# Fitting a minibinder to a DUF2764 family protein

The surface our binder covered at the outset lay mostly near the target's C-terminus, where a loop ran into a helix studded with lysines and hydrophobic side chains. The target was a DUF2764 family protein from unclassified Candidatus Margulisiibacteriota, and the binder was a helical protein of 68 residues.

Target sequence: MGSYYYLAASLPHLKFAANPPITVAVFLEECKKWLSEKDLDEVTLVNNKNFKAYKGNNNFLKEWIAFEHSLKASLAQARKPGHNQQDLDRNSKKILEQSDPLLMEISYEQVKWDFLEDKEFMYHFDINFLMIYCIKTGILERLANFDKNKGKEKFYQLCEVTYEQSNR

Starting binder: MTLKERLRELVEEAERLAGDPEYTDLFAQGMGYAWALVAEDASDEELREAIRKLRRFLASGKAKRYRR

In silico complex, binder last:
Amino acid sequence: MGSYYYLAASLPHLKFAANPPITVAVFLEECKKWLSEKDLDEVTLVNNKNFKAYKGNNNFLKEWIAFEHSLKASLAQARKPGHNQQDLDRNSKKILEQSDPLLMEISYEQVKWDFLEDKEFMYHFDINFLMIYCIKTGILERLANFDKNKGKEKFYQLCEVTYEQSNR
Amino acid sequence: MTLKERLRELVEEAERLAGDPEYTDLFAQGMGYAWALVAEDASDEELREAIRKLRRFLASGKAKRYRR
Repeated sequence: MGSYYYLAASLPHLKFAANPPITVAVFLEECKKWLSEKDLDEVTLVNNKNFKAYKGNNNFLKEWIAFEHSLKASLAQARKPGHNQQDLDRNSKKILEQSDPLLMEISYEQVKWDFLEDKEFMYHFDINFLMIYCIKTGILERLANFDKNKGKEKFYQLCEVTYEQSNR
Repeated sequence: MTLKERLRELVEEAERLAGDPEYTDLFAQGMGYAWALVAEDASDEELREAIRKLRRFLASGKAKRYRR
């Protein structure tokens, strides 16, 4: 039985492209109740967008960082003028063959999800399971927020903090 | 560079600067709107307005307030 069996067993099931049953913020608050400070720090890192070099020892997190970095680098290279499309890896081809920008972003998240599903098979209610859960929850949150009507007012509100001082 | 490419770069920079996997609802939904403009059909007016506002947001340094 894994180190965090009680927490992991209490978590709602995650389904790709479904509304998230829990937010990353709520998930991390639950983690604070059960995880050691060290393990909480590691789980918190998994969705860090400006993550540079990971210096810790967790093999899953190392593999995840390398996978996401490689996927983003491959996509960025493929978008450059003159790139040879025949050199694309399987995952990049799958994403870039979508004709619709929305389908491309969903396919990008699906590729990440499939990688996580393959890795999850190896873990049983431990820190690695919780890291995967956190990443999957973030994926669902991102996809749920692809909505011009839902987010427009929030975007304007977010960007207006200095508006009064800037408009003087 | 296209307006969508400009907007995408700004959203990615905002998310990079925030660096916090624990978004507030305001930040998360706001960035979701910008991603929807990148990912869906959006008018040039919508894109230009989003670009102007997001540049101001980045220049203000506010993105760092959503860090842990």

Every structure and outcome here was computed, and none was tested experimentally. A script chose the mutations, all in the binder, and each mutant was compared with the parent sequence, the best design up to that point.

## R to S at position 16, G to D at position 30

We began with a pair. R16, in the first helix, had no lasting target contact, while G30, in the second, grazed the target's G151, K154 and F155. The mutant was predicted to bind less strongly than the parent sequence, and it had no reliable pose. Aspartate may have crowded the close approach that glycine allowed, but neither mutation was tried alone.

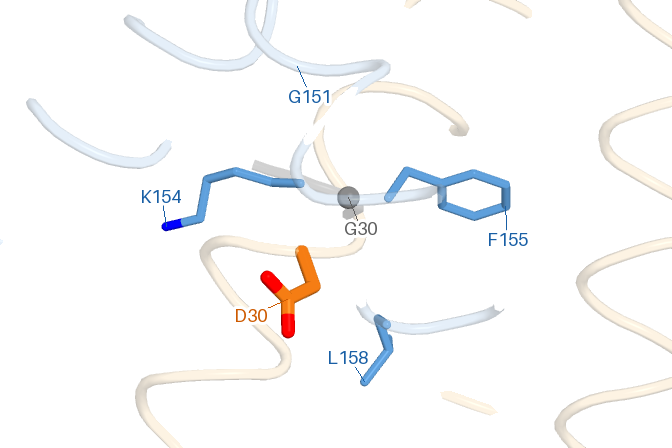
G to D at position 30 near target G151, K154 and F155, with the old side chain gray, the new one orange and target residues blue. The close-ups each come from a single predicted structure, whose polar contacts are dashed; the discussion ignores those that don't recur across predictions.

## A to P at position 28, F to L at position 57

A28, in the second helix, made no regular target contact; F57, in the third, rested on the target's L158 and C159. Together these mutations weakened the predicted association and left the pose uncertain. Proline tends to disrupt helices, which made it a suspect.

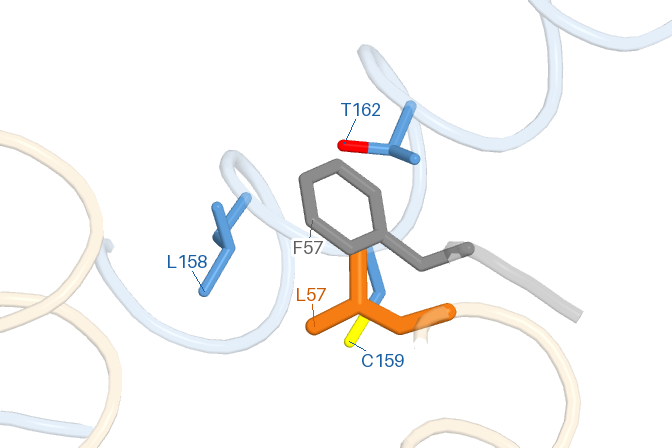
F to L at position 57, beside target L158 and C159.

## F to L at position 57

Next came the same replacement of F57 by itself. In the prediction, this mutant bound about as tightly as the parent sequence, which stayed in place. Leucine kept the contacts with target L158 and C159, so the aromatic ring seemed dispensable, and suspicion for the previous result fell more firmly on proline.

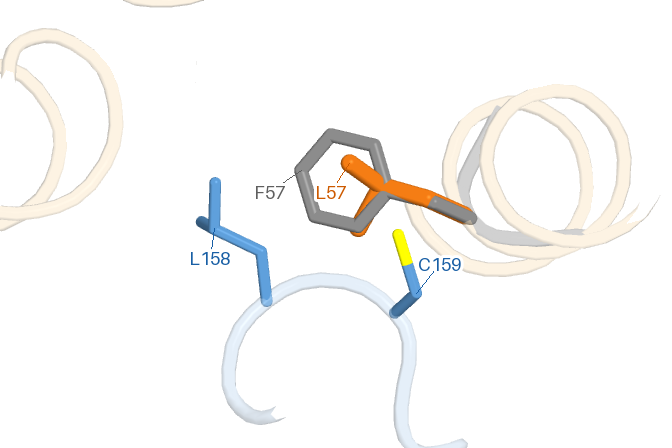
F to L at position 57, with target L158 and C159.

## Y to D at position 33

Y33 reached from the second helix across the target's K148, G151, K152 and F155. Binding was computed to be weaker with aspartate, and no dependable pose emerged. Even with lysines nearby, a short acid probably could not replace a broad ring lying against their hydrocarbon stems.

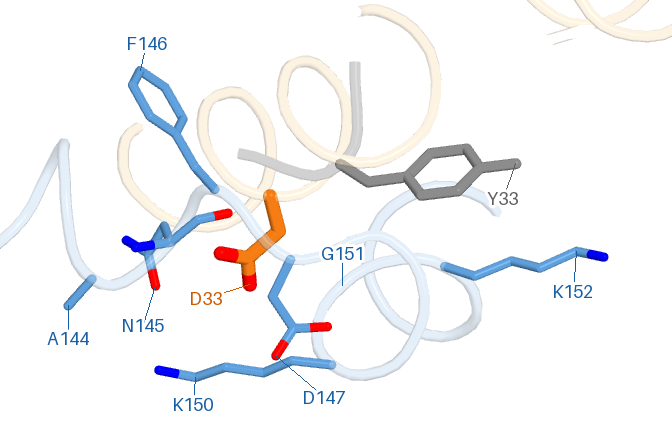
Y to D at position 33, near target F146, D147, G151 and K152.

## E to W at position 46

E46, in the third helix, formed a salt bridge with the target's K148. Tryptophan weakened the modelled association, and the binder could not be placed with confidence. Either the lost charge or the added bulk could have been responsible.

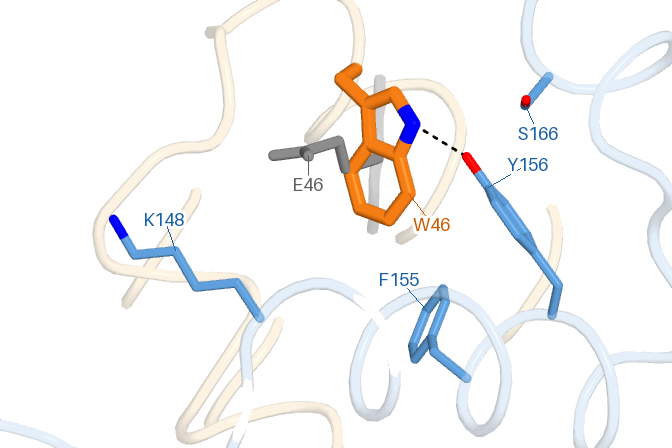
E to W at position 46, with target K148, F155 and Y156.

## L to Y at position 54

Farther along that helix, L54 lay against the target's F155. The tyrosine mutant was expected to bind less tightly than the parent sequence, and its pose was unresolved. A larger ring with a polar tip perhaps fitted poorly where leucine had sat.

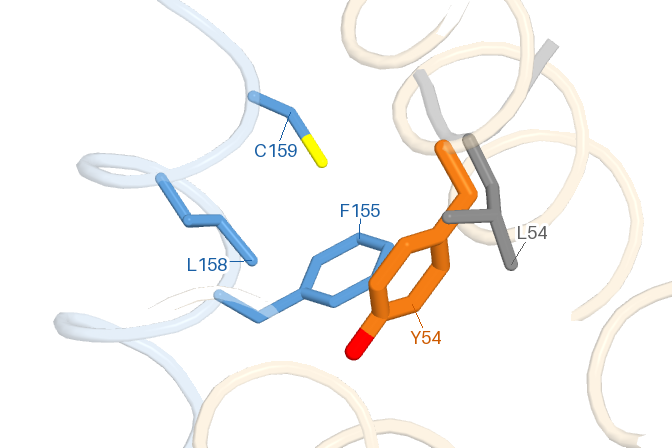
L to Y at position 54, near target F155, L158 and C159.

## A to K at position 50

A50, one turn earlier, also touched target F155. This mutant was predicted to bind much less strongly, with no trustworthy pose. Lysine likely brought too much length and charge to a snug hydrophobic contact, close to the target's own K152.

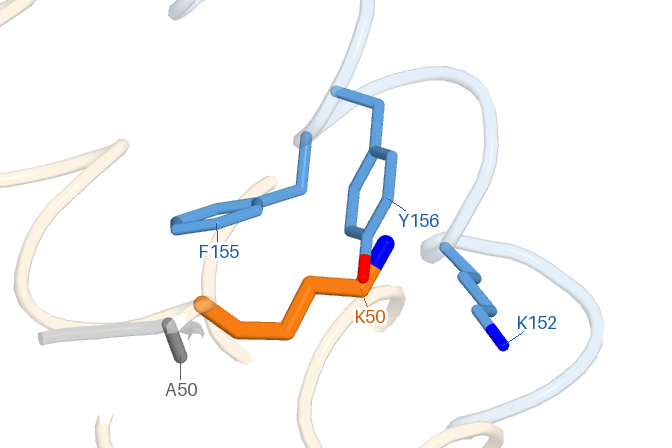
A to K at position 50, with target K152, F155 and Y156.

## R to K at position 67

R67, in the binder's tail, had no persistent contact with the target. Lysine left the predicted association essentially unchanged. It too stayed clear of the target, as suited a conservative swap outside the interface. Our parent sequence was still the starting design.

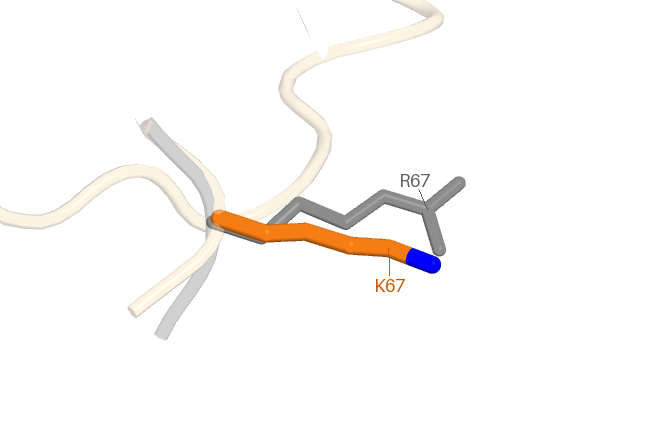
R to K at position 67, with no target residue close enough to draw.

## G to V at position 32, K to S at position 53

G32, in the second helix, only brushed the target's N145, F146 and D147. K53, in the third, lay along target F155, Y156 and C159. The double mutant was modelled as binding more tightly and became the parent sequence.

The pose shifted. V32 met target L102, F146 and D147, while S53 retained Y156 and C159. The binder's A28 reached target F146, its Y33 reached target Y156, and its A50 made a backbone hydrogen bond to that same tyrosine. Valine may have filled a gap, and serine may have relieved crowding, but their contributions were never separated.

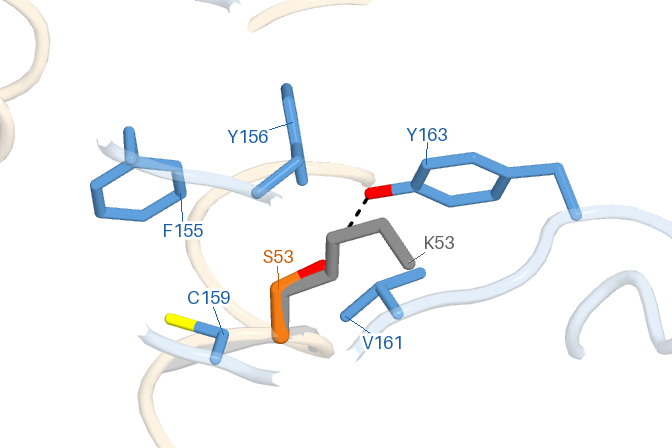
K to S at position 53, beside target F155, Y156 and C159.

## Q to I at position 29

Q29, in the second helix, now touched the target's F146 and K154. The isoleucine mutant was predicted to bind less strongly. It kept both contacts and added target N145, while elsewhere the binder gained a contact with target K72 and lost those with P101 and E160. The contacts gave no clear explanation, though flexible, polar glutamine may have suited these partly polar surroundings.

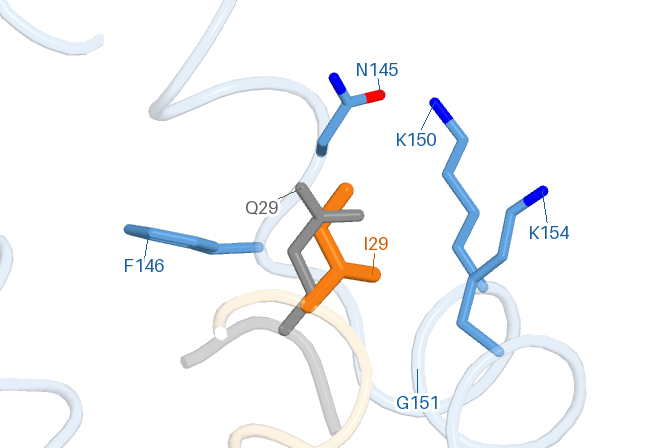
Q to I at position 29, among target N145, F146 and K154.

## A to L at position 28

Next door, A28 had come to rest on the target's E105 and F146. Leucine strengthened the computed association, and we carried it forward. It touched the same two residues, although the binder's W35 lost target P101. A larger hydrophobic side chain presumably covered the phenylalanine more fully while still suiting a helix.

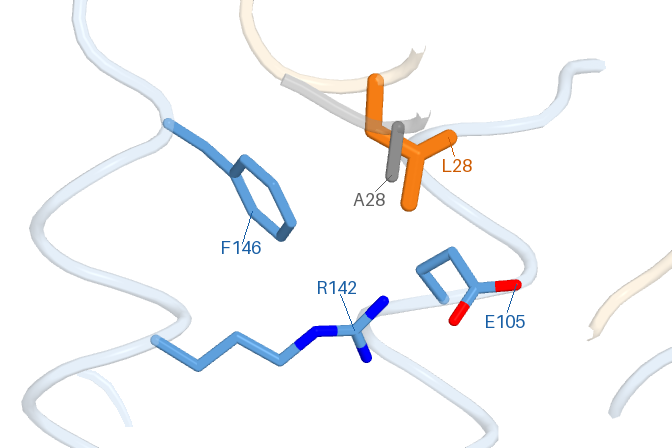
A to L at position 28, with target E105, R142 and F146.

## A to I at position 36

A36, later in the second helix, sat against the target's K148. This mutant was expected to bind less tightly than the parent sequence. Isoleucine still touched K148, but the pose moved. Despite new salt bridges to target K49 and K148, the binder lost contacts with target R142, D147 and Q157. The extra bulk may have nudged the helix out of place.

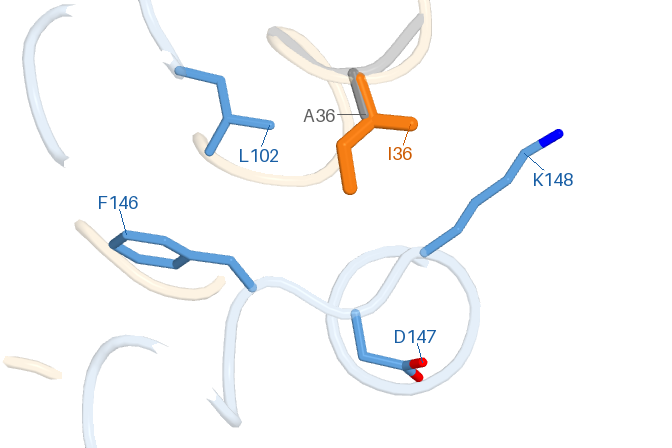
A to I at position 36, near target F146, D147 and K148.

## P to E at position 21

P21, in the loop between the first two helices, touched the target's R79. The mutant was predicted to bind about as strongly as the parent sequence and was not kept. Glutamate found no steady partner, despite that arginine's opposite charge, and the binder's L26 lost target Q157. The proline's contact apparently counted for little.

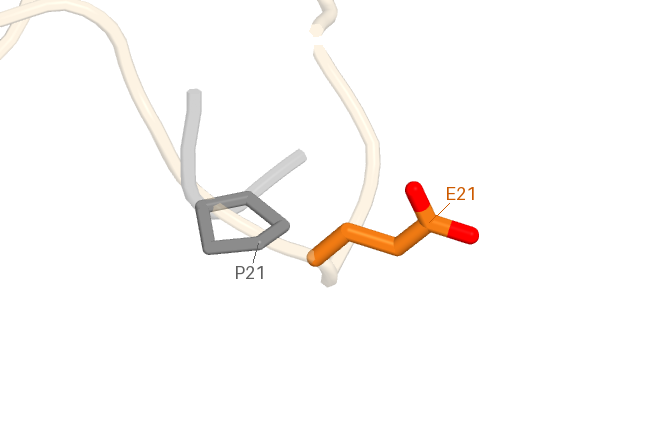
P to E at position 21, with no target residue within drawing range.

## E to F at position 22

In the same loop, E22 made only glancing contact with the target's K72. Phenylalanine strengthened the predicted association, giving us a new parent sequence. Its ring settled among target R79, I95, L96, M104 and E105. The binder's P21 also reached target P101, while its D25 lost target R142. The ring probably buried a hydrophobic patch that glutamate could not use.

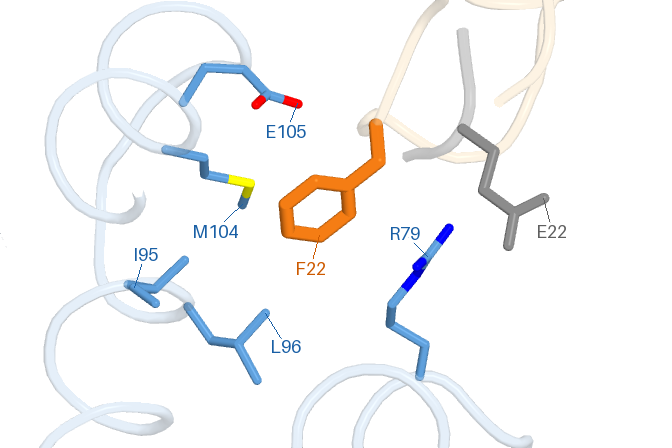
E to F at position 22, among target R79, I95, L96, M104 and E105.

## Y to D at position 33

This mutation returned on the newer parent sequence, where Y33 spanned the target's K148, G151, K152, F155 and Y156. The mutant was computed to bind far less tightly, again without a credible pose. Gains elsewhere had apparently not made this ring expendable.

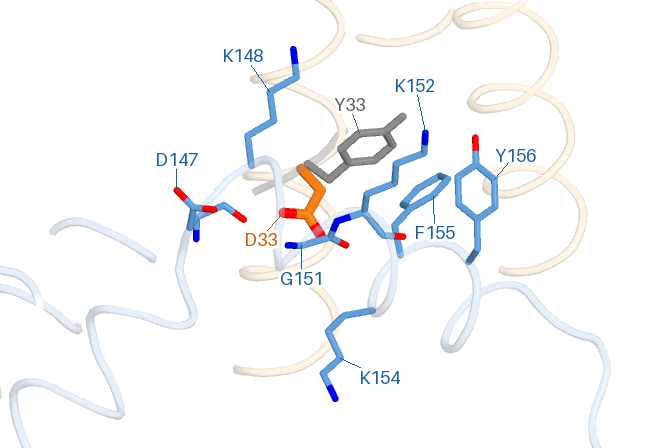
Y to D at position 33, with target K148, G151, K152, F155 and Y156.

## A to Q at position 36

A36 still lay against the target's K148. With glutamine there, binding was predicted to be much weaker. Q36 kept that contact, but the binder's V32 traded target D147 for L102, and its P21 lost target P101. Since both a hydrophobic and a polar replacement had fared worse than alanine, size seemed the likeliest problem.

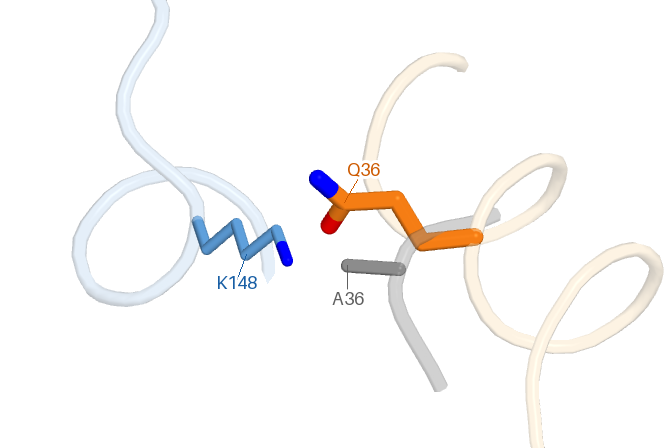
A to Q at position 36, next to target K148.

## L to S at position 28

L28 rested on the target's E105 and F146. Serine greatly weakened the modelled association. It still touched F146 and even formed a hydrogen bond to E105, while the binder's W35 replaced its P21 against target P101. That bond apparently could not repay the loss of hydrophobic surface.

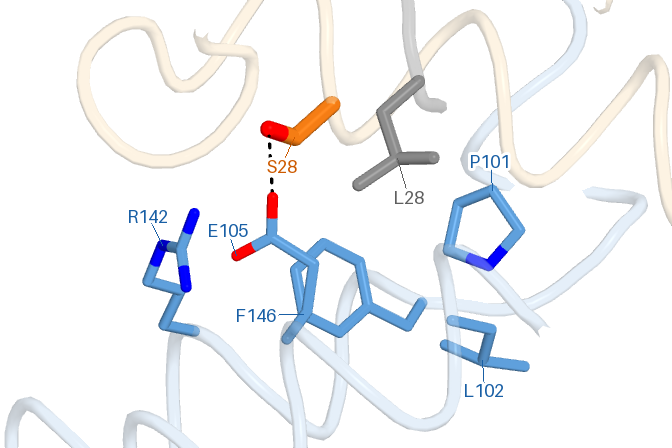
L to S at position 28, near target L102, E105 and F146.

## L to Q at position 28

Glutamine was then tried in place of the same leucine, against target E105 and F146. This mutant was expected to bind far less tightly than the parent sequence. Both contacts remained, so the list of partners did not explain the drop. Glutamine is close to leucine in size, which suggested that hydrophobic character mattered here.

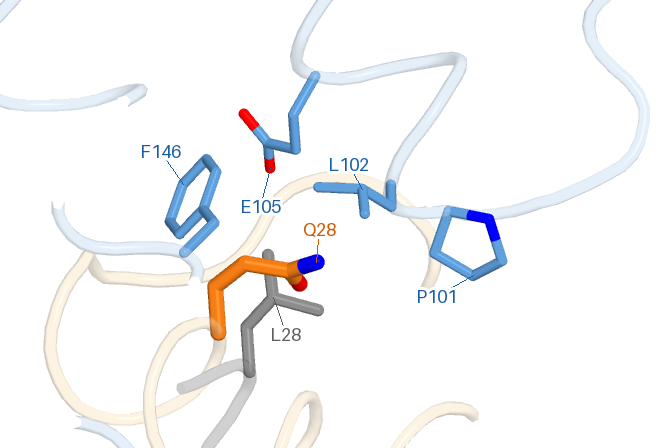
L to Q at position 28, with target L102, E105 and F146.

## D to G at position 20

D20, in the loop before the second helix, formed a salt bridge with the target's R79. The glycine mutant was predicted to bind more strongly and was kept. G20 had no lasting target contact. Elsewhere, the binder's D25 regained target R142, its P21 lost target P101, and its R67 approached the like-charged target R79. These changes did not readily explain the gain; perhaps a more flexible loop seated the binder's F22 better.

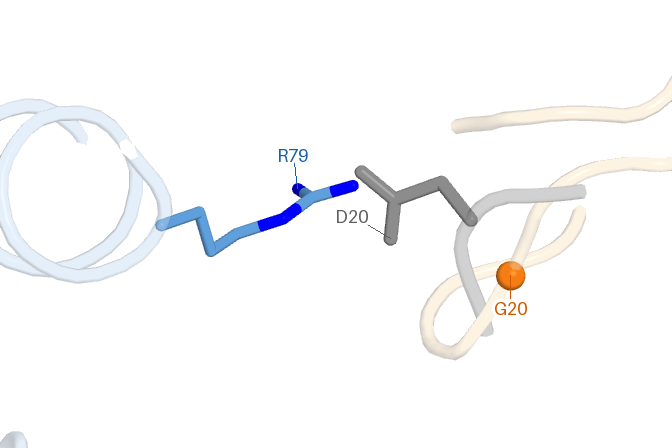
D to G at position 20, beside target R79.

## The resulting design

That mutant was the best overall, with a confidently modelled interface and predicted binding far stronger than at the start. It carried G20, F22, L28, V32 and S53.

Final binder: MTLKERLRELVEEAERLAGGPFYTDLFLQGMVYAWALVAEDASDEELREAIRSLRRFLASGKAKRYRR

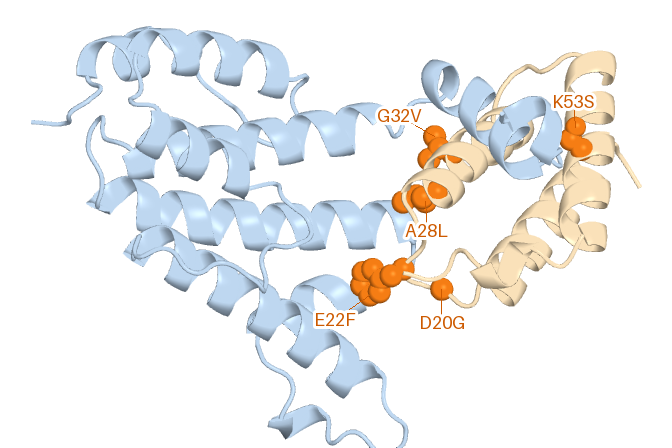
The final complex, with the target pale blue, the binder pale orange and the side chains that differ from the start as orange spheres.

## What this target wanted from a binder

The predictions favored hydrophobic cover over three areas. Phenylalanine at binder position 22 occupied the patch around target I95, L96 and M104. Leucine at 28 covered target F146, joined by valine at 32, which was only ever introduced together with serine at 53. Along the target's helix bearing F155, Y156 and L158, the binder did best with tyrosine at 33, leucine at 54, and either phenylalanine or leucine at 57.

Elsewhere on the binder, the predictions favored small alanines at 36 and 50, glutamine over isoleucine at 29, glutamate over tryptophan at 46, and glycine over aspartate at 20. They argued against polar side chains or, probably, proline at 28, aspartate at 33, and added bulk at 36, 50 or 54. An extra hydrogen bond or salt bridge was no guarantee of better predicted binding; the clearest gains came from hydrophobic side chains placed where the target seemed to have room for them.